# A helical minibinder against a Flavobacterium NlpE-like protein

The starting design is a 71-residue minibinder that rests its second and third helices against the loops and strands of an NlpE-like protein from Flavobacterium. The target sequence may represent a single domain of that protein.

Target: MLFYFYFWDMKKLLFATILLSILLTSCGTEKEFIIDRFKDFPEEIDGCACYFSANKEDFIKGEYIYADTYHDHAYISINGKMMQFKLKSYTDAAEGYWVKIYTNDDYEVTVDSEEVLQKNSTWLQKGRIAVKSKGKTIIKETIYGECGC

Starting design: MEEIIKRILEIIELSKNSPEFAIILRKLFDILAIYVNSSKKYVSPEEYKRYKEIAMPYHEYIAKLYRQQQQ

Predicted complex (target, then binder):
């Protein structure tokens, strides 16, 4: 009788302790991914480029989340680290709509952009950026900006 | 490299007032931008700066044609 009660209670206590430990570990160890705003372009971006902000308000302030060398390389800052990405694919999906995929050793970046006509002769760009780590999407953000020289 | 950029600019210039070419001109601008960026390692810094300056106003022309082409 007593050893059954003790053993059964020990199993429940052990299981509850394990569950609590998992919850505490999960709560305290989950990595947060933040796409940083930056004002200054990487030195490699000194020519024609696309440069995007999360929204129009940030674009007006000159606060960017994405910049590229127009084709071969893209730059975003994740958790305070500016990172370079190489173009993996470019799809002209429809008239005025394109999708680019960039990769490096750590992440895959998908950028989709719709070209929106505007006053003053710039290609206003609207769309989305998504960052994947190990096949899981860790960042989703809107984009707003322009492409040019 | 210089000859390629020059030829692309000539095609854009001949076509810039023709709204029916707006889509093609948009694609040609992308090609121009790639070649301008690539020229940095083949031409003098002064010529690289000149190519960037020449390419910059074609945003305006092509964007105007794109607005006229709205579909």
């Amino acid at each position: 009788m007593l050893f059954y009660f003790y053993f059964w209670d020990m199993k429940k206590l052990l299981f509850a302790t394990i569950l609590l430990s998992i919850l505490l570990t999960s709560c305290g160890t989950e990595k947060e991914f933040i796409i940083d705003r930056f004002k200054d372009f990487p030195e490699e971006i000194d020519g024609c480029a696309c440069y995007f902000s999360a929204n129009k308000e940030d674009f007006i302030k000159g606060e960017y989340i994405y910049a590229d060398t127009y084709h071969d390389h893209a730059y975003i800052s994740i958790n305070g680290k500016m990172m370079q990405f190489k173009l993996k694919s470019y799809t002209d999906a429809a008239e005025g709509y394109w999708v680019k995929i960039y990769t490096n050793d750590d992440y895959e970046v998908t950028v989709d952009s719709e070209e929106v006509l505007q006053k003053n002769s710039t290609w206003l760009q609207k769309g989305r950026i998504a960052v994947k780590s190990k096949g899981k999407t860790i960042i989703k953000e809107t984009i707003y900006g322009e492409c040019g020289c | 490299m210089e000859e390629i950029i020059k030829r692309i600019l000539e095609i854009i210039e001949l076509s810039k007032n023709s709204p029916e070419f707006a889509i093609i001109l948009r694609k040609l601008f992308d090609i121009l931008a790639i070649y301008v960026n690539s020229s940095k390692k083949y031409v003098s810094p002064e010529e690289y700066k000149r190519y960037k300056e020449i390419a910059m106003p074609y945003h305006e022309y092509i964007a105007k044609l794109y607005r006229q082409q709205q579909q």

On binder helix 2, Phe29 lies against target Tyr70, Trp123 and Cys149, while Ala33 meets target Cys48 and Tyr70. Polar contacts surround this patch: binder Arg26, Lys27 and Lys40 form salt bridges with target Glu115, Asp92 and Asp46, respectively. Helix 3 runs from target Asp46 past Cys149 to Leu117 and Gln118.

All structures and outcomes here are computed predictions, untested by experiment. Each step modifies the current lead, which at first is the starting design.

Step 1. With Arg26Lys/Gln70His, the binder is predicted to bind the target less readily. In the current lead, Arg26 pairs with target Glu115 and leans on Trp123, while binder Gln70 touches target Leu117. Lysine keeps the charge but lacks arginine's flat, multiply hydrogen-bonding tip. The variant cannot be placed reliably on the target, so its contacts are unknown, and neither substitution can be blamed alone. Both are dropped.

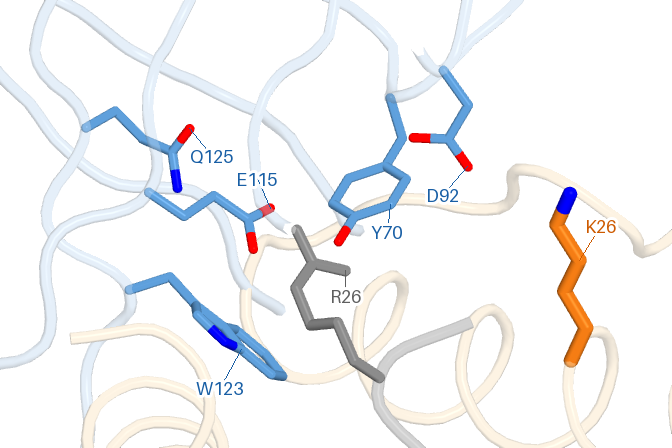
Arg26Lys, overlaid on the earlier design's pose, with the old side chain in gray, the new one in orange, and target residues including Asp92, Glu115 and Trp123 in blue. The close-ups each come from a single predicted structure, whose polar contacts are dashed; only those that persist from model to model count as bonds in the text.

Step 2. For binding to the target, Ala33Thr is predicted to be harmful. The methyl group of Ala33, on helix 2, sits against target Cys48 and Tyr70. Threonine adds a branch and a hydroxyl close to the backbone, where there may be little room. Crowding is only an inference, since the variant yields no dependable pose. Alanine stays.

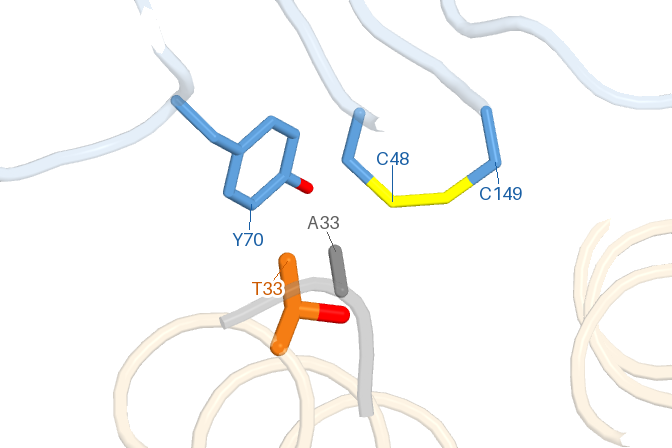
Ala33Thr beside target Cys48, Tyr70 and Cys149.

Step 3. The Asn37Val/Lys40Glu variant is compared with the current lead, and its modelled binding is worse. Binder Asn37 hydrogen-bonds to the target backbone at Cys48 and Thr69, which a valine side chain cannot do. Glutamate at binder position 40 replaces the positive partner of target Asp46 with a like charge. Either could hurt, but the variant's placement is uncertain, and the pair is set aside.

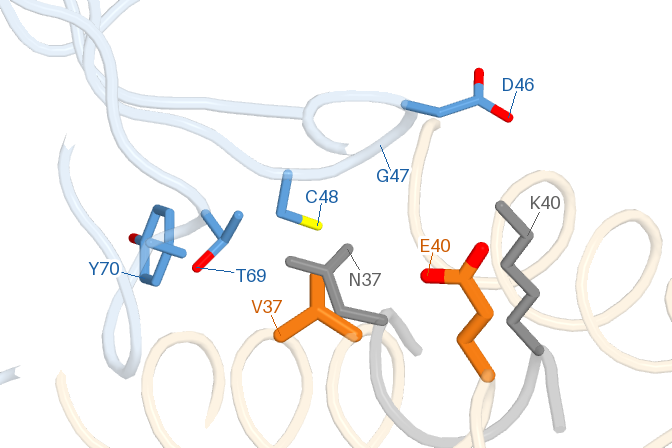
Asn37Val/Lys40Glu with target Asp46, Cys48 and Thr69.

Step 4. With Glu20Asp/Asp30Ile, the binder is expected to bind far more readily. Binder residue 20 lies in a loop and has no lasting target contact in either form. On helix 2, Ile30 still rests on target Tyr70 but gives up aspartate's hydrogen bond to it. Elsewhere, binder Arg26 and Lys41 gain salt bridges to target Asp92 and Asp72, and binder Phe29 reaches target Ser121, while binder Asn37 and His59 lose some packing. This step alone cannot divide the credit. The variant becomes the current lead, with both substitutions carried forward.

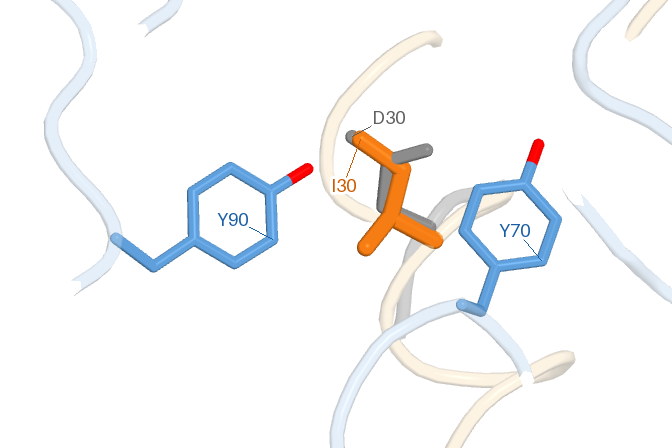
Asp30Ile with target Tyr70 and Tyr90.

Step 5. For predicted binding, Ile34Thr/His59Phe is detrimental. Both positions keep their partners: Thr34 on helix 2 touches target His71, and Phe59 on helix 3 touches target Cys48 and Cys149. Threonine offers less nonpolar surface, however, and phenylalanine lacks histidine's polar nitrogens. The salt bridge from binder Lys41 to target Asp72 also disappears. Which difference matters is unresolved, and the current lead stands.

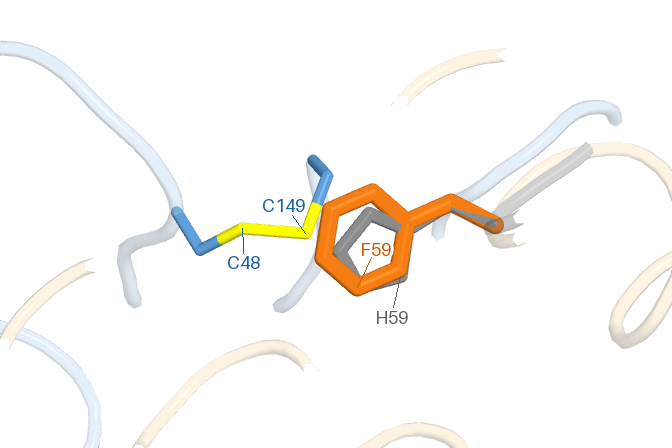
His59Phe next to target Cys48 and Cys149.

Step 6. Set against the current lead, His59Tyr/Arg67Gln is judged about equivalent in computed binding. Binder Tyr59 lies on target Cys48 and Cys149, as histidine does. Binder Gln67 touches target Gln118 but loses arginine's hydrogen bonds to that residue and to the Asn120 backbone. The backbone of binder Ala63 picks up a hydrogen bond to target Gln118, which may partly compensate. Neither substitution is kept.

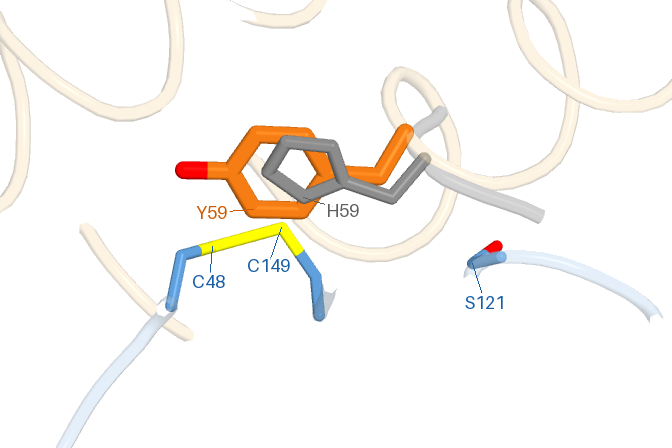
His59Tyr with target Cys48, Ser121 and Cys149.

Step 7. With Ala63Arg, the binder is predicted to bind much less readily. Ala63, on helix 3, only grazes target Gln118, Asn120 and Ser121. Arginine reaches target Thr122 and Trp123, but binder Phe29 loses target Ser121, and both the packing of binder Tyr66 and the hydrogen bond of binder Arg67 with target Gln118 are lost. The long side chain seems to disturb a close fit around this target loop. Alanine is retained.

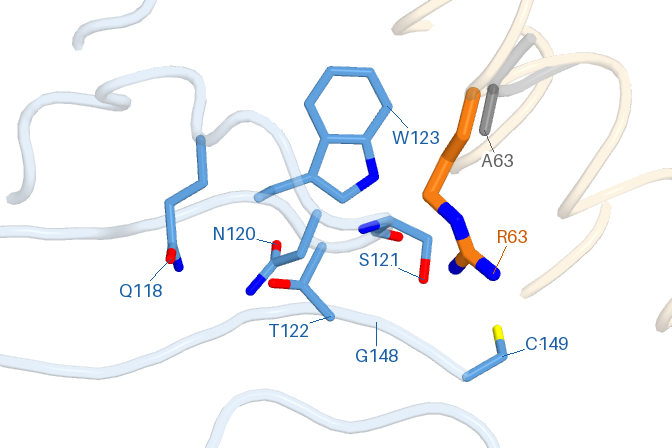
Ala63Arg among target Gln118, Asn120, Ser121, Thr122 and Trp123.

Step 8. For modelled binding, Lys27Glu/Phe29Thr is very harmful. Binder Lys27 loses its salt bridge, and the glutamate puts a negative charge near target Asp92. The ring of binder Phe29 spans target Tyr70, Ser121, Trp123, Gly148 and Cys149, whereas threonine holds no consistent contact. The binder also shifts on the target. Repulsion and lost packing are both plausible causes, and the pair is discarded.

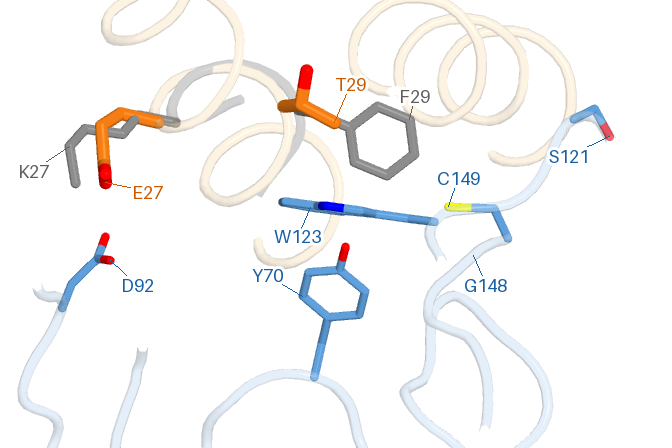
Lys27Glu/Phe29Thr with target Tyr70, Asp92, Trp123 and Cys149.

Step 9. The Phe29Ile variant is weighed against the current lead, and its predicted binding is far worse. Isoleucine is also hydrophobic, yet it touches only target Trp123, leaving Tyr70, Ser121, Gly148 and Cys149. Binder Arg26 and Ile30 gain contact with that tryptophan without making up the loss. Hydrophobicity alone appears insufficient here, probably because a short branched chain cannot cover the area of a flat ring. Phe29 stays.

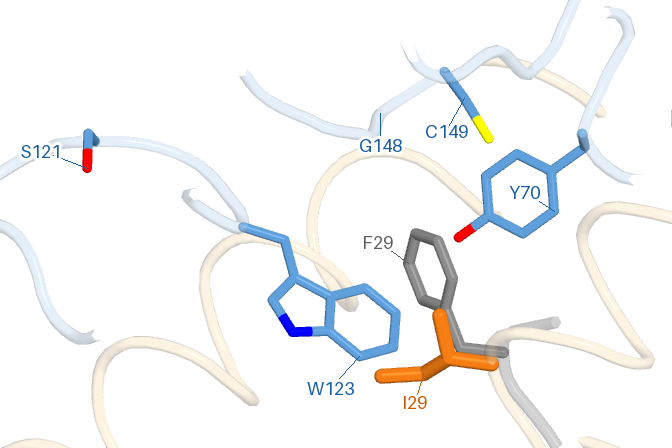
Phe29Ile amid target Tyr70, Ser121, Trp123, Gly148 and Cys149.

Step 10. Carrying Phe29Tyr/Asn37Tyr, the binder is expected to bind far less readily. Binder Tyr29 preserves most of the ring contacts and adds hydrogen bonds to target Ser121 and the Cys149 backbone. Binder Tyr37 abandons the target backbone bonds at Cys48 and Thr69, instead bonding to target Glu44 and lying against Thr69 and Asp72. New hydrogen bonds thus do not guarantee a gain. The cost could come from enclosing a hydroxyl at position 29, from losing asparagine's fit at 37, or from both. Neither is adopted.

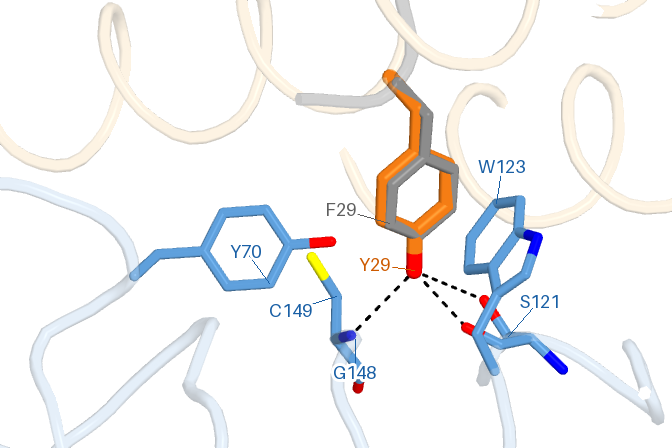
Phe29Tyr with target Tyr70, Ser121, Trp123 and Cys149.

Step 11. For binding to the target, Arg26Ser/Lys52Ile is computed to be strongly detrimental. Binder Arg26 bridges target Asp92 and Glu115, while the much shorter serine keeps no regular contact. On helix 3, Lys52 donates a hydrogen bond to the backbone of target Asp46, which isoleucine merely brushes. Polar links vanish in two separate parts of the interface, and their individual costs are unknown. The current lead is unchanged.

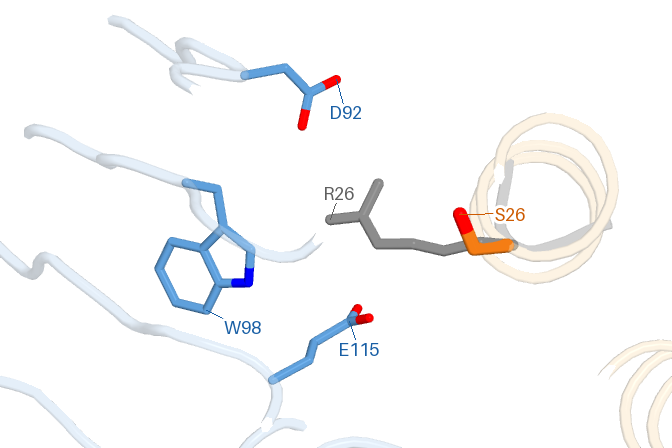
Arg26Ser with target Asp92, Trp98 and Glu115.

Step 12. Compared with the current lead, the Arg26His variant is about equal in predicted binding. Histidine gives up the salt bridges to target Asp92 and Glu115, but hydrogen-bonds to Glu115 and nestles against it and Trp123. Binder Phe29 loses its contact with target Tyr70. A salt bridge at binder position 26 seems dispensable when a flat polar group supplies both bonding and packing. With no clear gain, Arg26 stays.

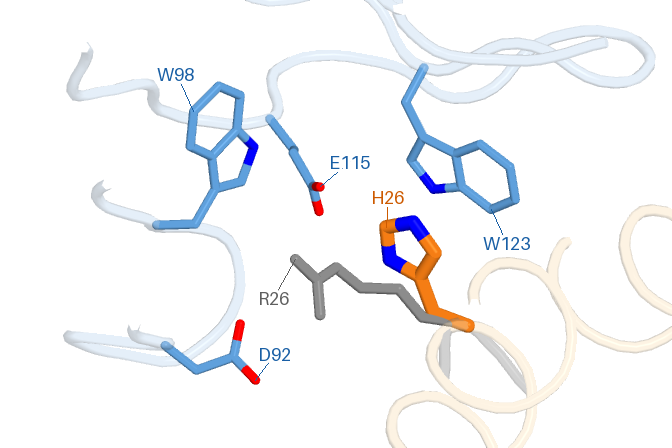
Arg26His with target Asp92, Glu115 and Trp123.

Step 13. With Arg26Ala/Tyr48Trp, the modelled binder engages the target much less readily. Alanine cannot reproduce arginine's pairing with target Asp92 and Glu115. On helix 3, Tyr48 both touches and hydrogen-bonds to target Asp46, and tryptophan is bulkier, with its donor in a different place. No trustworthy pose emerges to show which change matters more, and both are dropped.

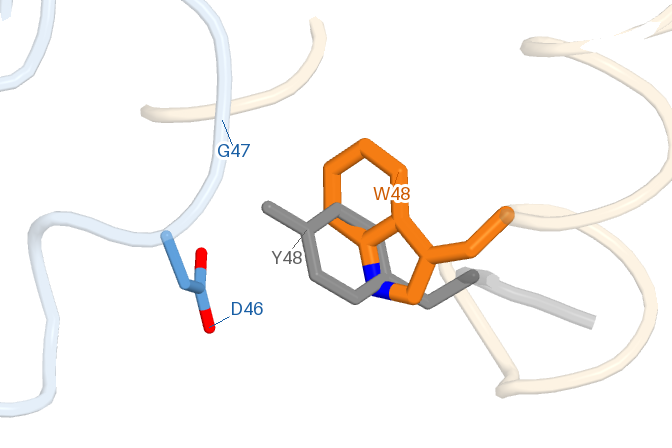
Tyr48Trp, overlaid on the earlier design's pose, with target Asp46 and Gly47.

Step 14. For predicted binding, Lys27Glu alone is very harmful. The salt bridge from helix 2 to Asp92, on a target strand, is replaced by two neighbouring carboxylates, and binder Ile23 loses its contact with target Glu95. This isolates one half of step 8: the charge reversal is enough for a large loss even with binder Phe29 present, most likely because attraction becomes repulsion. Lys27 is retained.

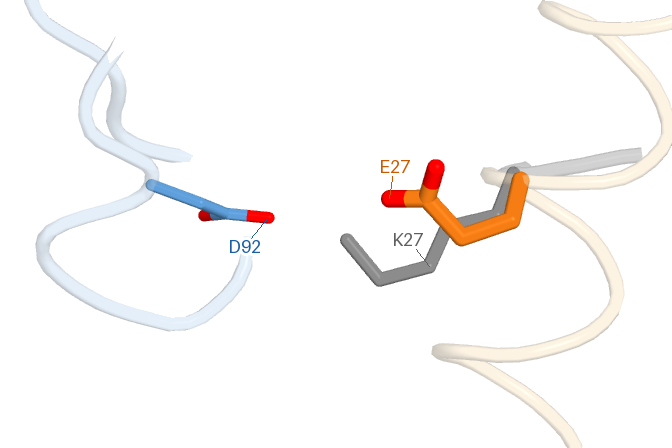
Lys27Glu opposite target Asp92.

Step 15. The Lys41Arg/Ala63Glu variant is judged far worse than the current lead in computed binding. Binder Arg41 maintains lysine's salt bridge to target Asp72. Binder Glu63 presses on target Ser121, while binder Arg67 loses its hydrogen bonds to target Gln118 and Asn120, and both it and binder Tyr66 now touch target Leu117. The resemblance to step 7 suggests that position 63 has little room for a long side chain of either charge, though Lys41Arg may contribute. Neither is kept.

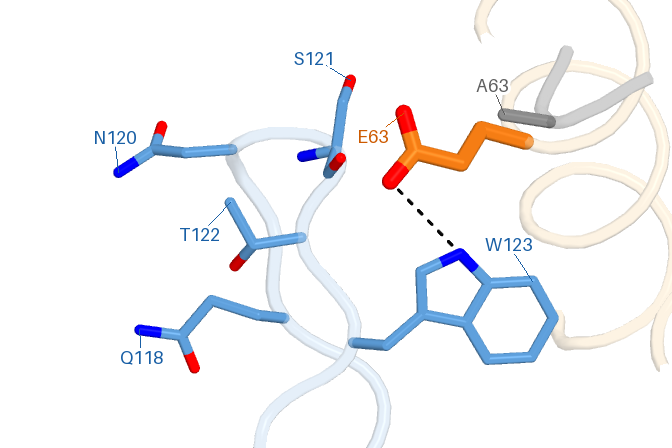
Ala63Glu among target Gln118, Asn120, Ser121 and Trp123.

Step 16. With Ala33Leu/His59Met, the binder is predicted to bind far less readily. Both original residues touch target Cys48, with binder Ala33 also meeting target Tyr70 and binder His59 meeting target Cys149. Leucine adds considerable bulk, and methionine replaces a ring with a flexible chain. Crowding at position 33 would agree with step 2, but the pose is unresolved and the two effects cannot be separated. The current lead stands.

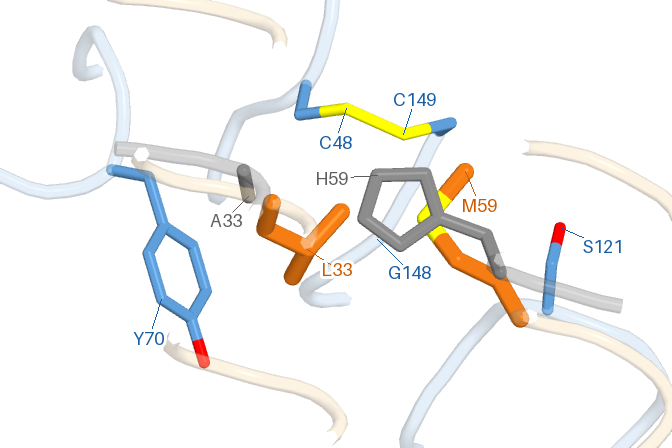
Ala33Leu/His59Met around target Cys48, Tyr70 and Cys149.

Step 17. For modelled binding, Asn37Asp is severely detrimental. Aspartate has nearly the shape of asparagine, but is charged and lacks the amide's hydrogen-bond donor. The bonds to the target backbone at Cys48 and Thr69 give way to bonds with Thr69 and the Asp72 backbone, leaving the new carboxylate near that of target Asp72. A neutral amide appears to suit this site, consistent with the valine and tyrosine variants. Asn37 stays.

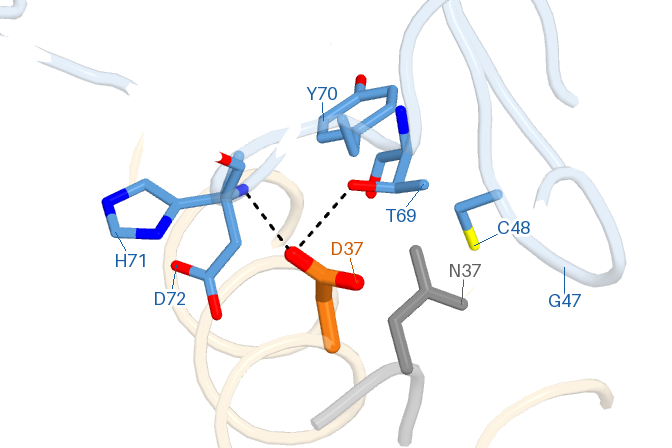
Asn37Asp with target Cys48, Thr69, His71 and Asp72.

Step 18. The Ile30Asp variant is compared with the current lead, and its predicted binding is better. Restoring the original aspartate recovers the hydrogen bond to target Tyr70 while keeping contact with that residue, which probably explains the gain. Binder Arg26 also trades its salt bridge with target Asp92 for packing against Trp123. This variant becomes the current lead. It retains only Glu20Asp from step 4, so that loop substitution accounts for the advantage over the start, although no direct contact explains why.

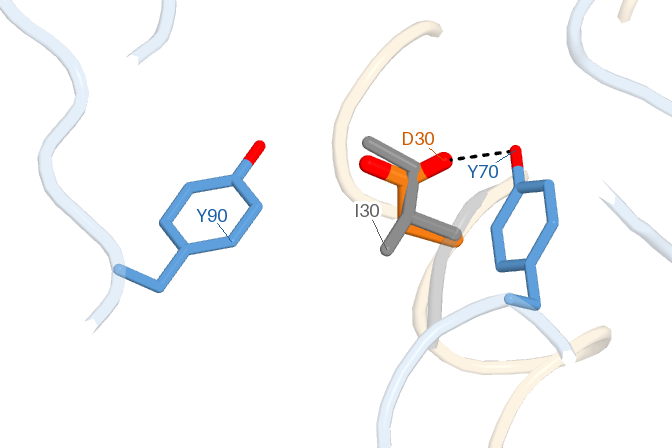
Ile30Asp with target Tyr70 and Tyr90.

Step 19. With Asp30Val, the binder is expected to bind less readily. Valine still touches target Tyr70 but cannot hydrogen-bond to it. Like isoleucine, it falls short of aspartate in an otherwise identical binder, suggesting that this tyrosine is better served by an acceptor for its hydroxyl than by nonpolar contact alone. Asp30 is retained.

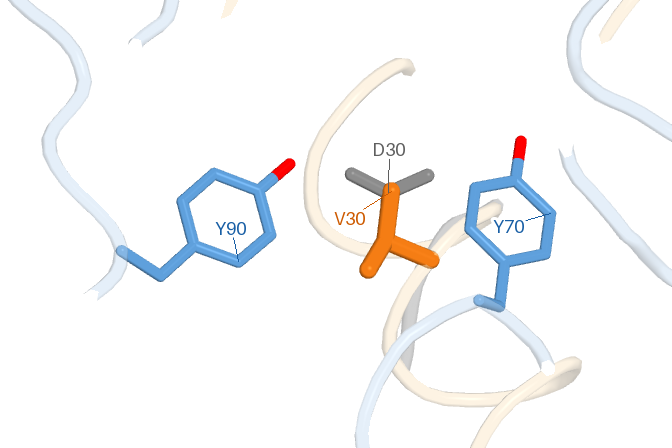
Asp30Val with target Tyr70 and Tyr90.

The best design overall is the one from step 18. It differs from the start only by Glu20Asp, yet its predicted binding is far better, and its interface is modelled with confidence.

Final design: MEEIIKRILEIIELSKNSPDFAIILRKLFDILAIYVNSSKKYVSPEEYKRYKEIAMPYHEYIAKLYRQQQQ

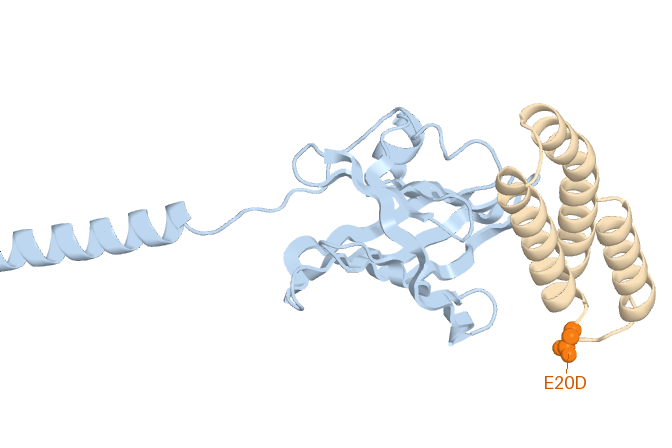
The final complex, with the target in pale blue, the binder in pale orange and the Glu20Asp side chain as orange spheres.

Against this target, the predictions favor a closely fitted centre surrounded by matched polar contacts. At the centre, binder position 29 is best served by phenylalanine, spread across target Tyr70, Trp123 and Cys149. Binder positions 33 and 63 do best as alanine, since every variant that enlarges either fares worse. Binder His59 covers target Cys48 and Cys149, and tyrosine is tolerated there, at least alongside Arg67Gln.

Around that centre, the predictions favor binder Asp30 to accept a hydrogen bond from target Tyr70, the neutral amide of binder Asn37 for the target backbone at Cys48 and Thr69, and positive binder Lys27 opposite target Asp92. Either arginine or histidine at binder position 26 can engage target Glu115. Binder Lys40, Tyr48 and Lys52 offer charge and hydrogen-bond donors to target Asp46, though none is varied alone. Aspartate is preferred to glutamate at binder loop position 20, for reasons the contacts do not reveal. The changes to avoid are acidic side chains facing target Asp92 or Asp72, loss of the ring at binder position 29, branched nonpolar residues at 30, and added bulk at 33 or 63.